Editing a nanobody against a DUF985 protein

A phenylalanine sits on a small helical turn of the target, with an aspartate next door, offering a binder a greasy ring and a negative charge side by side. The target is a DUF985 domain-containing protein from Synechococcales, and the binder is a 113-residue nanobody. Every structure and binding outcome here comes from computation, with nothing measured in a lab.

The target sequence is: MQRADGQARSALTVILFLLPGGAVSRWHRVAGADESWHFIGGDPLELLQLSPEGGEPHRQRLGFSPQDPALLPVAVVPAGWWQAARSLGAWSLVSCCVGPGFSFDDFSLLADHDPATHPAGALPAWL

The starting nanobody is: EVQLVESGGGVVQPGGSLRLSCVASRIPIFNLMFAWYRQTPGNQRDWLATINFDGLTRYADSVKGRFTVSRDNAKNTVYLQMNSLRPEDTALYYCRDLYFNYWGQGTLVTVSS

Structure prediction before any mutation:
């Protein structure tokens, strides 16, 4: 498909993403594409989302339990928003879908950006 | 804990070839992105190549056509094939996981007569 900026991408890409306990998926973003996270199994994970304008990060737990209705299995990170994640236990497994499809030309780590330009709310422990 | 370990560096004559390996432990690589960097003393690490989870690659202009990054998910390993080596390729070479931001310790490549 062709994006509004004229660049070609697949319509959708999907990965399985394993988060081991103790590892942090660092602050990163995907320009021009939304990313949905779908819990598959393991312990719940914590997902943070941060507006490119900064502010208070949105925090949520992804998972599934009939006894915990605040634990939702799906979240969507809008294009260009910063995101970070960690398992809250031994491991978590998610499916991550990016649409329009992922290209590493759209990907960046916040740690590679000038610290003076980091948005307010980008917690240092997630860099 | 997760570790990346590079190997395959050594001394080689100009025009020679080396293949570097980056073995990941305690994390499967099949859906991760990796990059290779190199560093000379007193300088920042220079990006060389990136390989996506689906096998697509990008290269810095300085190495395009001479270096090839590849992956073998079954061996949990990323490779950098370096051909037509030049004295200016002498450096400490690092692999980096782009999701969890782990770095290896580096492997030294020396290109000299």
């Amino acid at each position: 498909m062709q994006r509004a900026d004229g660049q070609a991408r697949s319509a959708l890409t999907v990965i399985l993403f394993l988060l081991p306990g103790g590892a942090v998926s660092r602050w990163h973003r995907v320009a021009g594409a939304d990313e949905s996270w779908h819990f598959i199994g393991g312990d719940p994970l914590e997902l943070l989302q941060l507006s490119p304008e900064g502010g208070e990060p949105h925090r949520q737990r992804l998972g599934f339990s009939p006894q915990d209705p605040a634990l939702l299995p799906v979240a969507v990170v809008p294009a260009g928003w910063w995101q970070a994640a960690r398992s809250l236990g031994a491991w978590s497994l998610v499916s991550c879908c990016v649409g329009p499809g992922f290209s590493f030309d759209d990907f960046s780590l916040l740690a590679d950006h000038d610290p003076a330009t980091h948005p307010a709310g980008a917690l240092p422990a997630w860099l | 804990e997760v570790q990346l370990v590079e190997s395959g560096g050594g001394v080689v004559q100009p025009g020679g070839s080396l293949r570097l390996s980056c073995v990941a432990s305690r994390i499967p690589i099949f859906n991760l992105m990796f990059a290779w960097y190199r560093q000379t003393p007193g300088n920042q690490r220079d990006w060389l190549a990136t390989i996506n989870f689906d096998g697509l690659t990008r290269y810095a202009d300085s190495v395009k056509g001479r270096f090839t990054v590849s992956r073998d998910n079954a061996k949990n390993t990323v490779y950098l094939q370096m051909n037509s080596l030049r004295p200016e390729d002498t450096a400490l070479y690092y692999c980096r996981d782009l999701y969890f931001n782990y770095w290896g310790q580096g492997t030294l490549v020396t290109v000299s007569s």

Residues are numbered sequentially along each chain, with no antibody numbering scheme. That phenylalanine is target F104, and its neighbour is D105. Of the nanobody's three binding loops, CDR1 lies along the target from I15 to P20, CDR2 covers target F102 and F104, and CDR3 reaches target F17, F107, D112 and the loop from A23 to R26. Each candidate is made from the best design so far, the incumbent, and compared with it.

Binder N101 in CDR3 grazes target R26, L109 and A111, while binder Y102 brushes target G22 and A23. If the incumbent acquires N101->I and Y102->G, which way does predicted binding move? Downward, most likely. The candidate has no reliable pose, so there are no new contacts to read. Glycine may loosen the end of the loop, but either edit could be responsible.

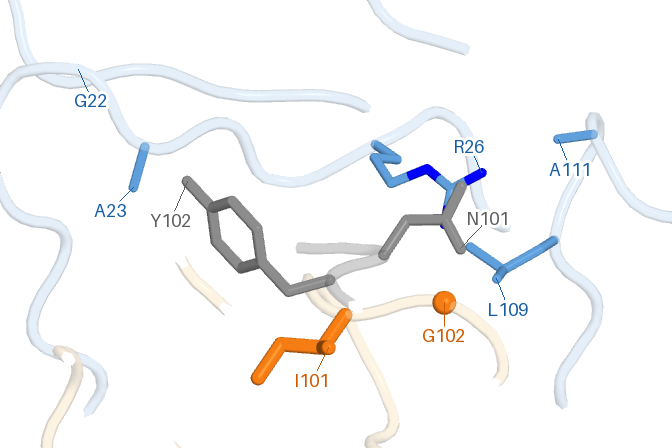
N101->I and Y102->G near target G22, A23, R26, L109 and A111, with old side chains gray, new ones orange and target residues blue. Throughout, dashed lines are the polar contacts of just the one model drawn; the text goes by what most predictions agree on, which may be fewer bonds.

Binder N31 rests against target I15 and L16 and hydrogen bonds to the L16 backbone, while binder F53 leans on target I15 and F102. What's the verdict on N31->G with F53->Y? Unfavourable, with weaker binding predicted. No dependable placement emerges. One edit removes a hydrogen-bonding side chain and the other adds a hydroxyl beside a greasy patch, and their effects cannot be separated here.

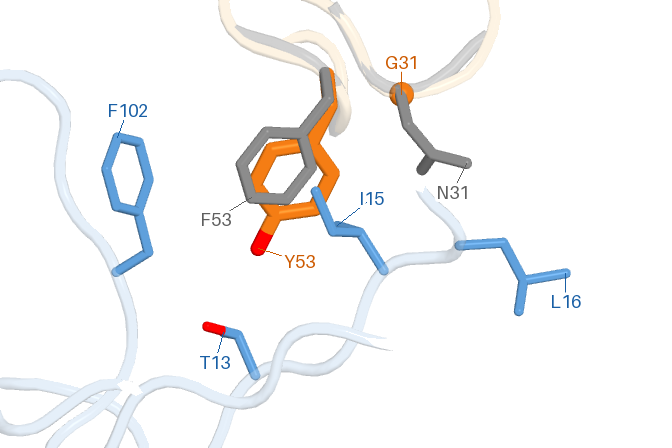
N31->G and F53->Y, laid onto the earlier pose beside target T13, I15, L16 and F102.

Binder Y99 lies against target F17 and F107 and shares a backbone hydrogen bond with target R26. Is a candidate with Y99->D, plus N31->F at the contact with target I15 and L16, predicted to be the better binder? No, it is predicted worse, and its position on the target is uncertain. A carboxylate between aromatic rings is probably costly, and phenylalanine cannot make asparagine's side-chain hydrogen bonds.

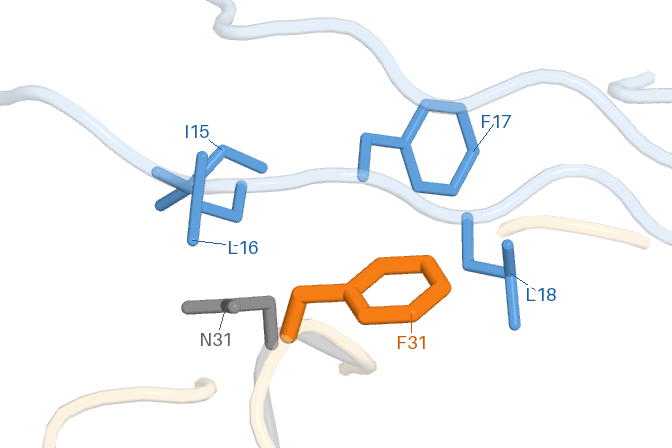
N31->F, laid onto the earlier pose along target I15, L16, F17 and L18.

Is the effect on affinity positive, negative or null when F53->L alone replaces the binder ring touching target I15 and F102? Negative, by prediction. The model cannot settle on a complex. Leucine is still hydrophobic, which suggests that this spot needs the reach or flat face of a ring as well as greasiness.

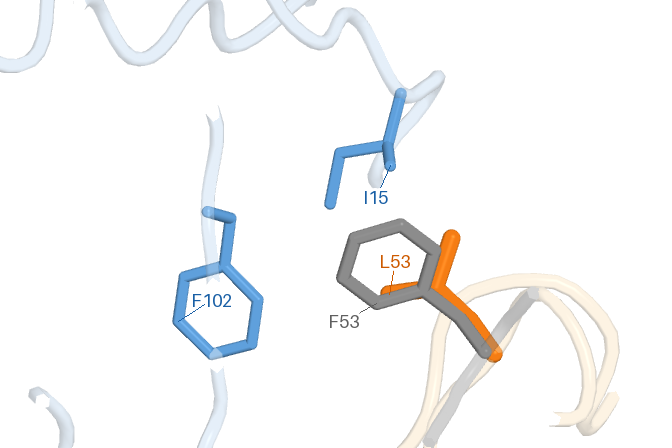
F53->L, laid onto the earlier pose next to target I15 and F102.

Binder T50 touches target F104, and binder L98 sits against target F107. Do T50->E and L98->N damage binding? They do; predicted binding suffers, and no trustworthy pose remains. Both edits bring strongly polar groups to aromatic rings, where they would probably shed water without gaining a partner.

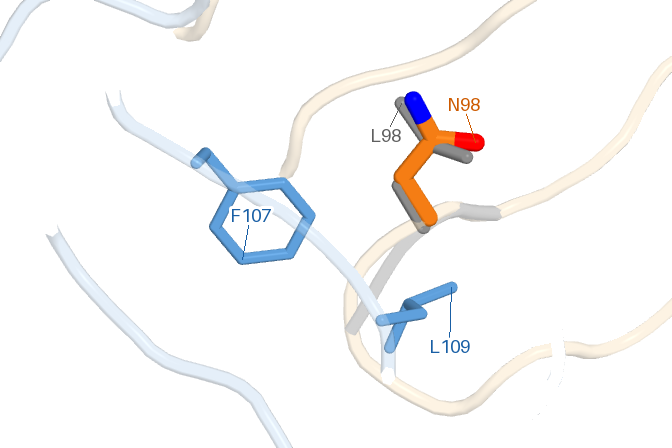
L98->N, laid onto the earlier pose near target F107 and L109.

Binder N52 nestles against target F102 and F104, beside binder F53 on target I15 and F102. Where would binding go with N52->W and F53->I? Down, according to the prediction. The bound arrangement is unresolved. Tryptophan may be too large for the space, and isoleucine removes the ring just as leucine does.

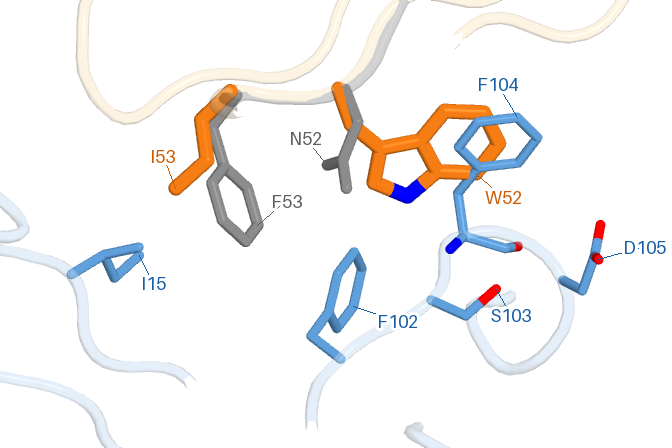
N52->W and F53->I, laid onto the earlier pose by target I15 and F102 through D105.

The binder's own R26, in CDR1, only skims target P20, and its Y102 is similarly light on target G22 and A23. What's the verdict on R26->D with Y102->M? Favourable: predicted binding improves, and both edits enter the incumbent. Neither new residue keeps a lasting contact with the target, so the contacts do not explain the gain.

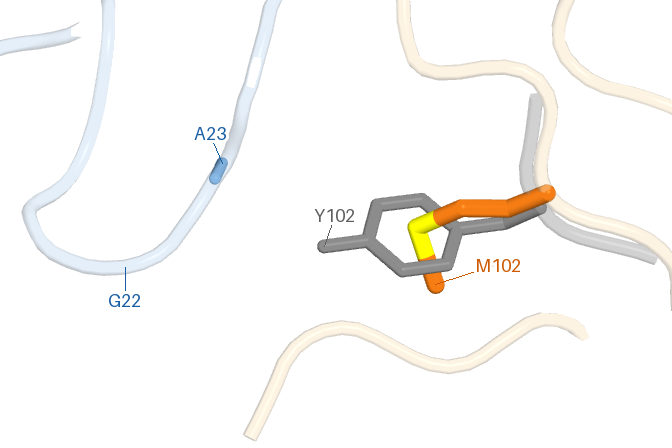
Y102->M beside target G22 and A23.

Binder R58 lies across target F104 and forms a salt bridge with target D105. Does R58->Y, together with F53->E at the contact with target I15 and F102, make a better binder? No, it is predicted far worse, with no credible pose. Tyrosine cannot keep the salt bridge, and glutamate brings charge to a hydrophobic patch, so both edits are plausible causes.

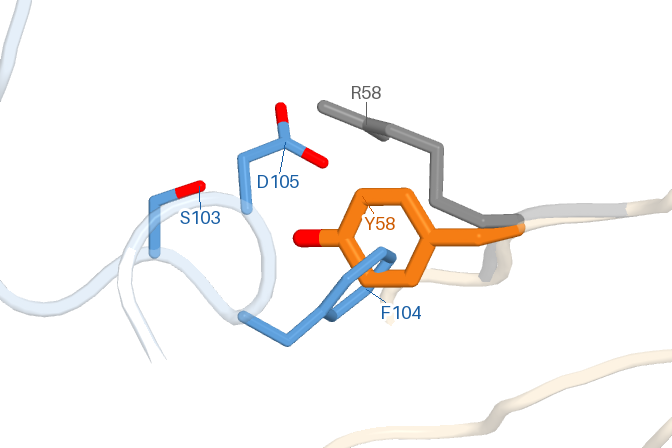
R58->Y, laid onto the earlier pose near target S103, F104 and D105.

In the incumbent, binder F30 just brushes target L16, while binder Y99 still meets target F17 and F107 and the backbone of target R26. Is the effect of F30->M and Y99->L on affinity positive, negative or null? Strongly negative, as computed. The candidate cannot be placed with confidence. Leucine could still make a backbone hydrogen bond, so the loss of one or both aromatic rings is the likelier problem.

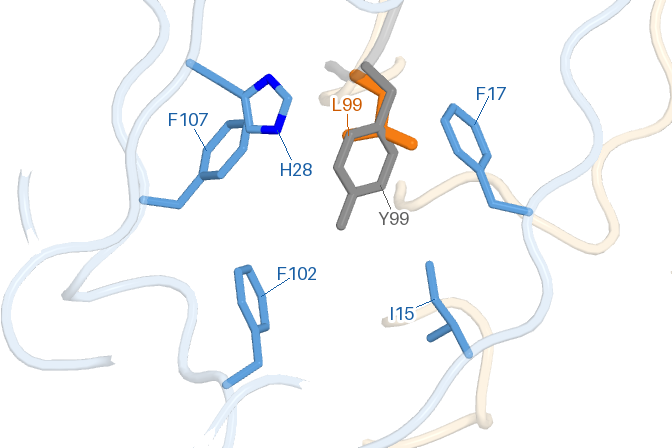
Y99->L among target I15, F17, H28, F102 and F107.

Binder M102 has no persistent contact with the target. Does restoring the original residue with M102->Y damage binding? It does; predicted binding suffers badly, and the pose becomes unreliable. This candidate is the starting design with only R26->D, so that edit alone does not account for the earlier gain. The contacts give no reason why methionine matters here.

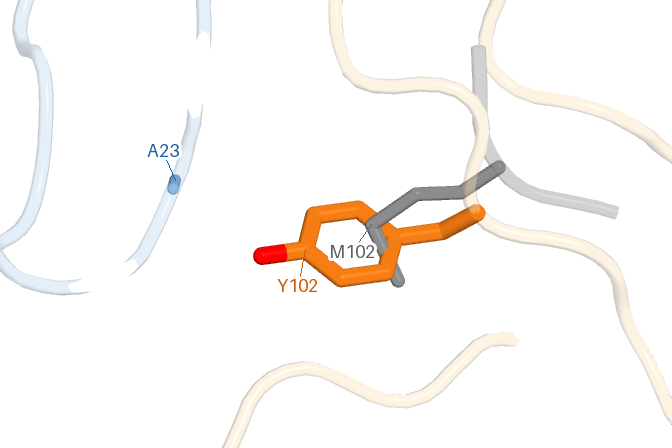
M102->Y next to target A23.

Binder F53 contacts target I15 and F102, and binder Y99 contacts target F17, F107 and the R26 backbone. If the incumbent takes on F53->Y and Y99->H, which way does predicted binding move? Upward, most likely, and both edits are carried forward. Y53 keeps the same partners, while H99 holds target F17 and the backbone bond but lets go of F107. Elsewhere, binder F100 gains target L19 and binder L32 loses target F17. Both edits preserve a flat ring, which may let the loops adjust without losing their grip, though neither can take the credit alone.

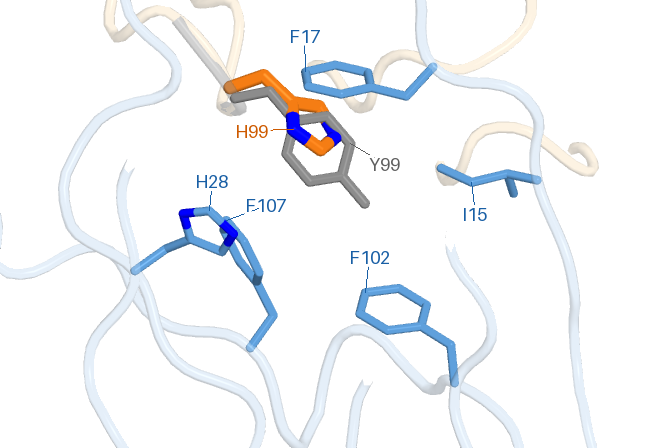
Y99->H among target I15, F17, H28, F102 and F107.

Binder N31 now touches target L16 and F17, still hydrogen bonded to the L16 backbone, and binder R96 forms a salt bridge with target D112. What's the verdict on N31->R with R96->Y? Very unfavourable, with much weaker binding expected. No convincing complex appears. Tyrosine gives up the charge pair, and arginine may crowd the target strand.

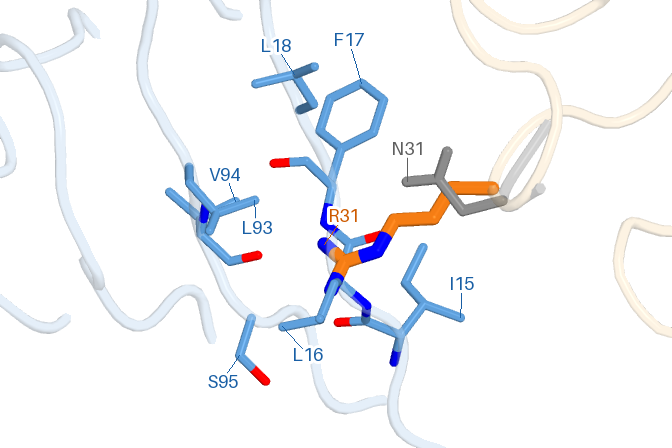
N31->R, laid onto the earlier pose near target I15 through L18 and L93 through S95.

N31->G alone strips away the binder side chain that touches target L16 and F17 and bonds to the L16 backbone. Is this candidate predicted to be the better binder? Yes, predicted better, and it becomes the incumbent. G31 only grazes target I15 and L16, but binder L32 regains target F17. Glycine may give the loop the freedom to seat that leucine. N31->G and F53->Y lose as a pair in the starting design, yet both are now in the incumbent, so their value appears to depend on the other edits present.

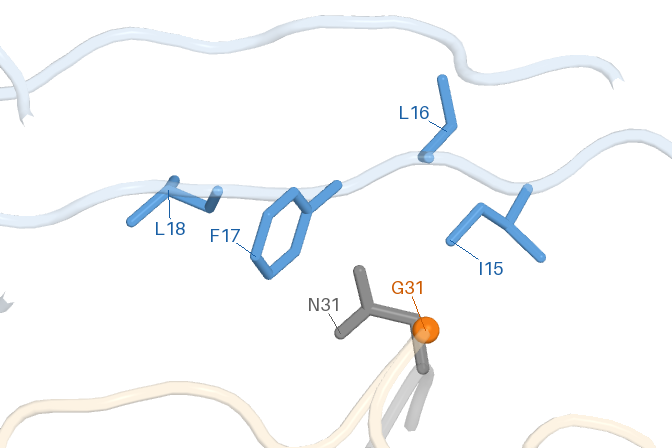
N31->G along target I15, L16, F17 and L18.

Binder T50 and R58 both press on target F104, with R58 also pairing with target D105. Is the effect of T50->D and R58->I on predicted affinity positive, negative or null? Negative, by a wide margin. Both new residues still touch F104, but the salt bridge is gone. Removing a positive charge and adding a negative one near an aspartate probably spoils the electrostatics even though the packing survives.

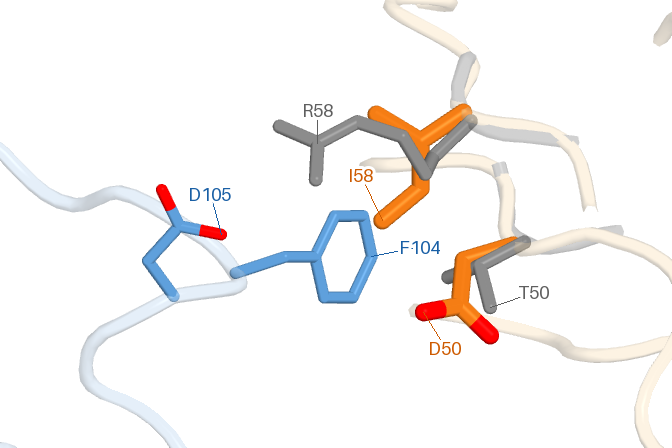
T50->D and R58->I beside target F104 and D105.

Binder L32 rests on target F17, and binder L56 makes glancing contact with target F104. Do L32->E and L56->Q harm binding? They do; modelled binding falls sharply, leaving no clear pose. Both edits trade hydrophobic side chains for polar ones. A charge against F17 looks the more costly, though the pair does not isolate it.

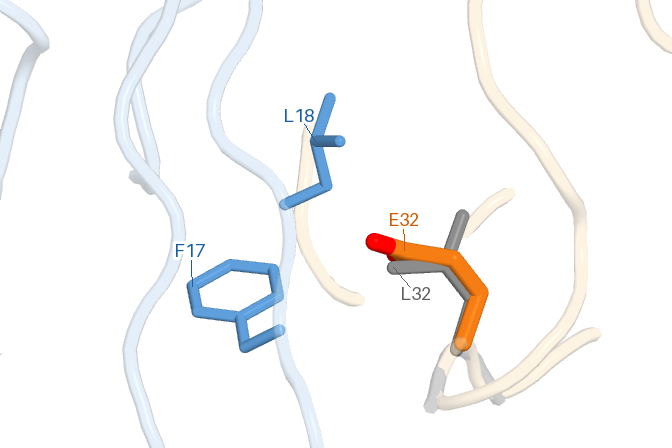
L32->E, laid onto the earlier pose by target F17 and L18.

Binder R58 holds target F104 and D105, while binder M102 has no regular partner. With R58->K and M102->Y, which way would predicted binding move? Upward, most likely, and both edits are kept. K58 preserves the F104 contact and the D105 salt bridge, and Y102 settles against target A23. Lysine, like arginine, offers a hydrocarbon stem with a positive tip. Since M102->Y alone does badly in an earlier incumbent, the lysine or the intervening edits probably change what suits that position.

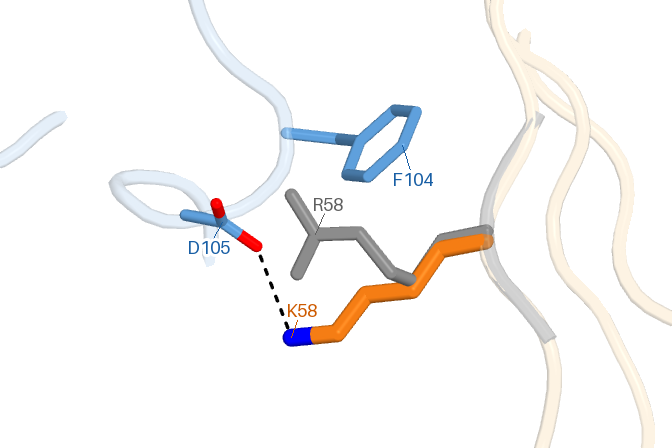
R58->K beside target F104 and D105.

That candidate is the best design overall, with a confidently modelled interface and far better predicted binding than the start. It carries R26->D, N31->G, F53->Y, R58->K and Y99->H.

Its sequence is: EVQLVESGGGVVQPGGSLRLSCVASDIPIFGLMFAWYRQTPGNQRDWLATINYDGLTKYADSVKGRFTVSRDNAKNTVYLQMNSLRPEDTALYYCRDLHFNYWGQGTLVTVSS

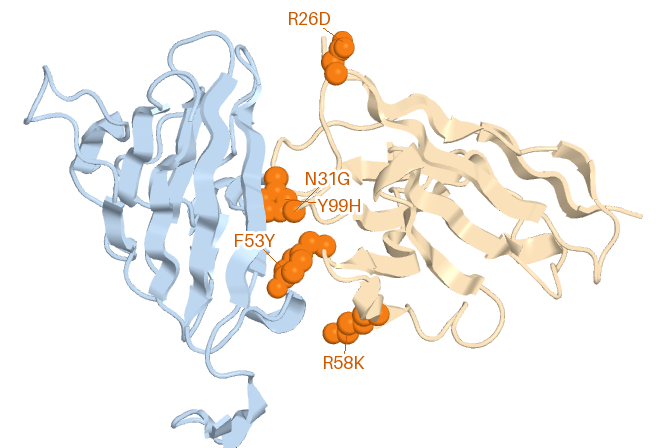
The whole final complex, with the target pale blue, the binder pale orange and side chains that differ from the start as orange spheres.

The predictions favor a binder that covers this target's hydrophobic surface and pairs with its nearby aspartates. Binder I27, P28, F30 and L32 line the target from L16 to P20 with nonpolar side chains. Binder M33, T50, N52, L56 and L98 cover the cluster of target F102, F104 and F107 with uncharged ones. Binder F100 fits among target F17, L19, P20 and A23 through S25, and joins H99 in backbone hydrogen bonding to target R26. Several of these, including M33 and F100, are never edited, so their importance is inferred from contacts alone.

The favored designs keep an aromatic ring at binder position 53 against target I15, and another at 99 against target F17. They also keep positive charges at 58 and 96, facing target D105 and D112. Binder position 31 does best small, with glycine helping in the later setting, while the choice at 102 depends on the rest of the sequence.

The predictions argue against aliphatic replacements for those rings, bulky residues at binder positions 31 and 52, acids against the target's phenylalanines, and the loss of either salt bridge. Most of those warnings come from paired edits, so they are best read as tendencies, and an edit that loses in one design can be worth another try once the design has changed.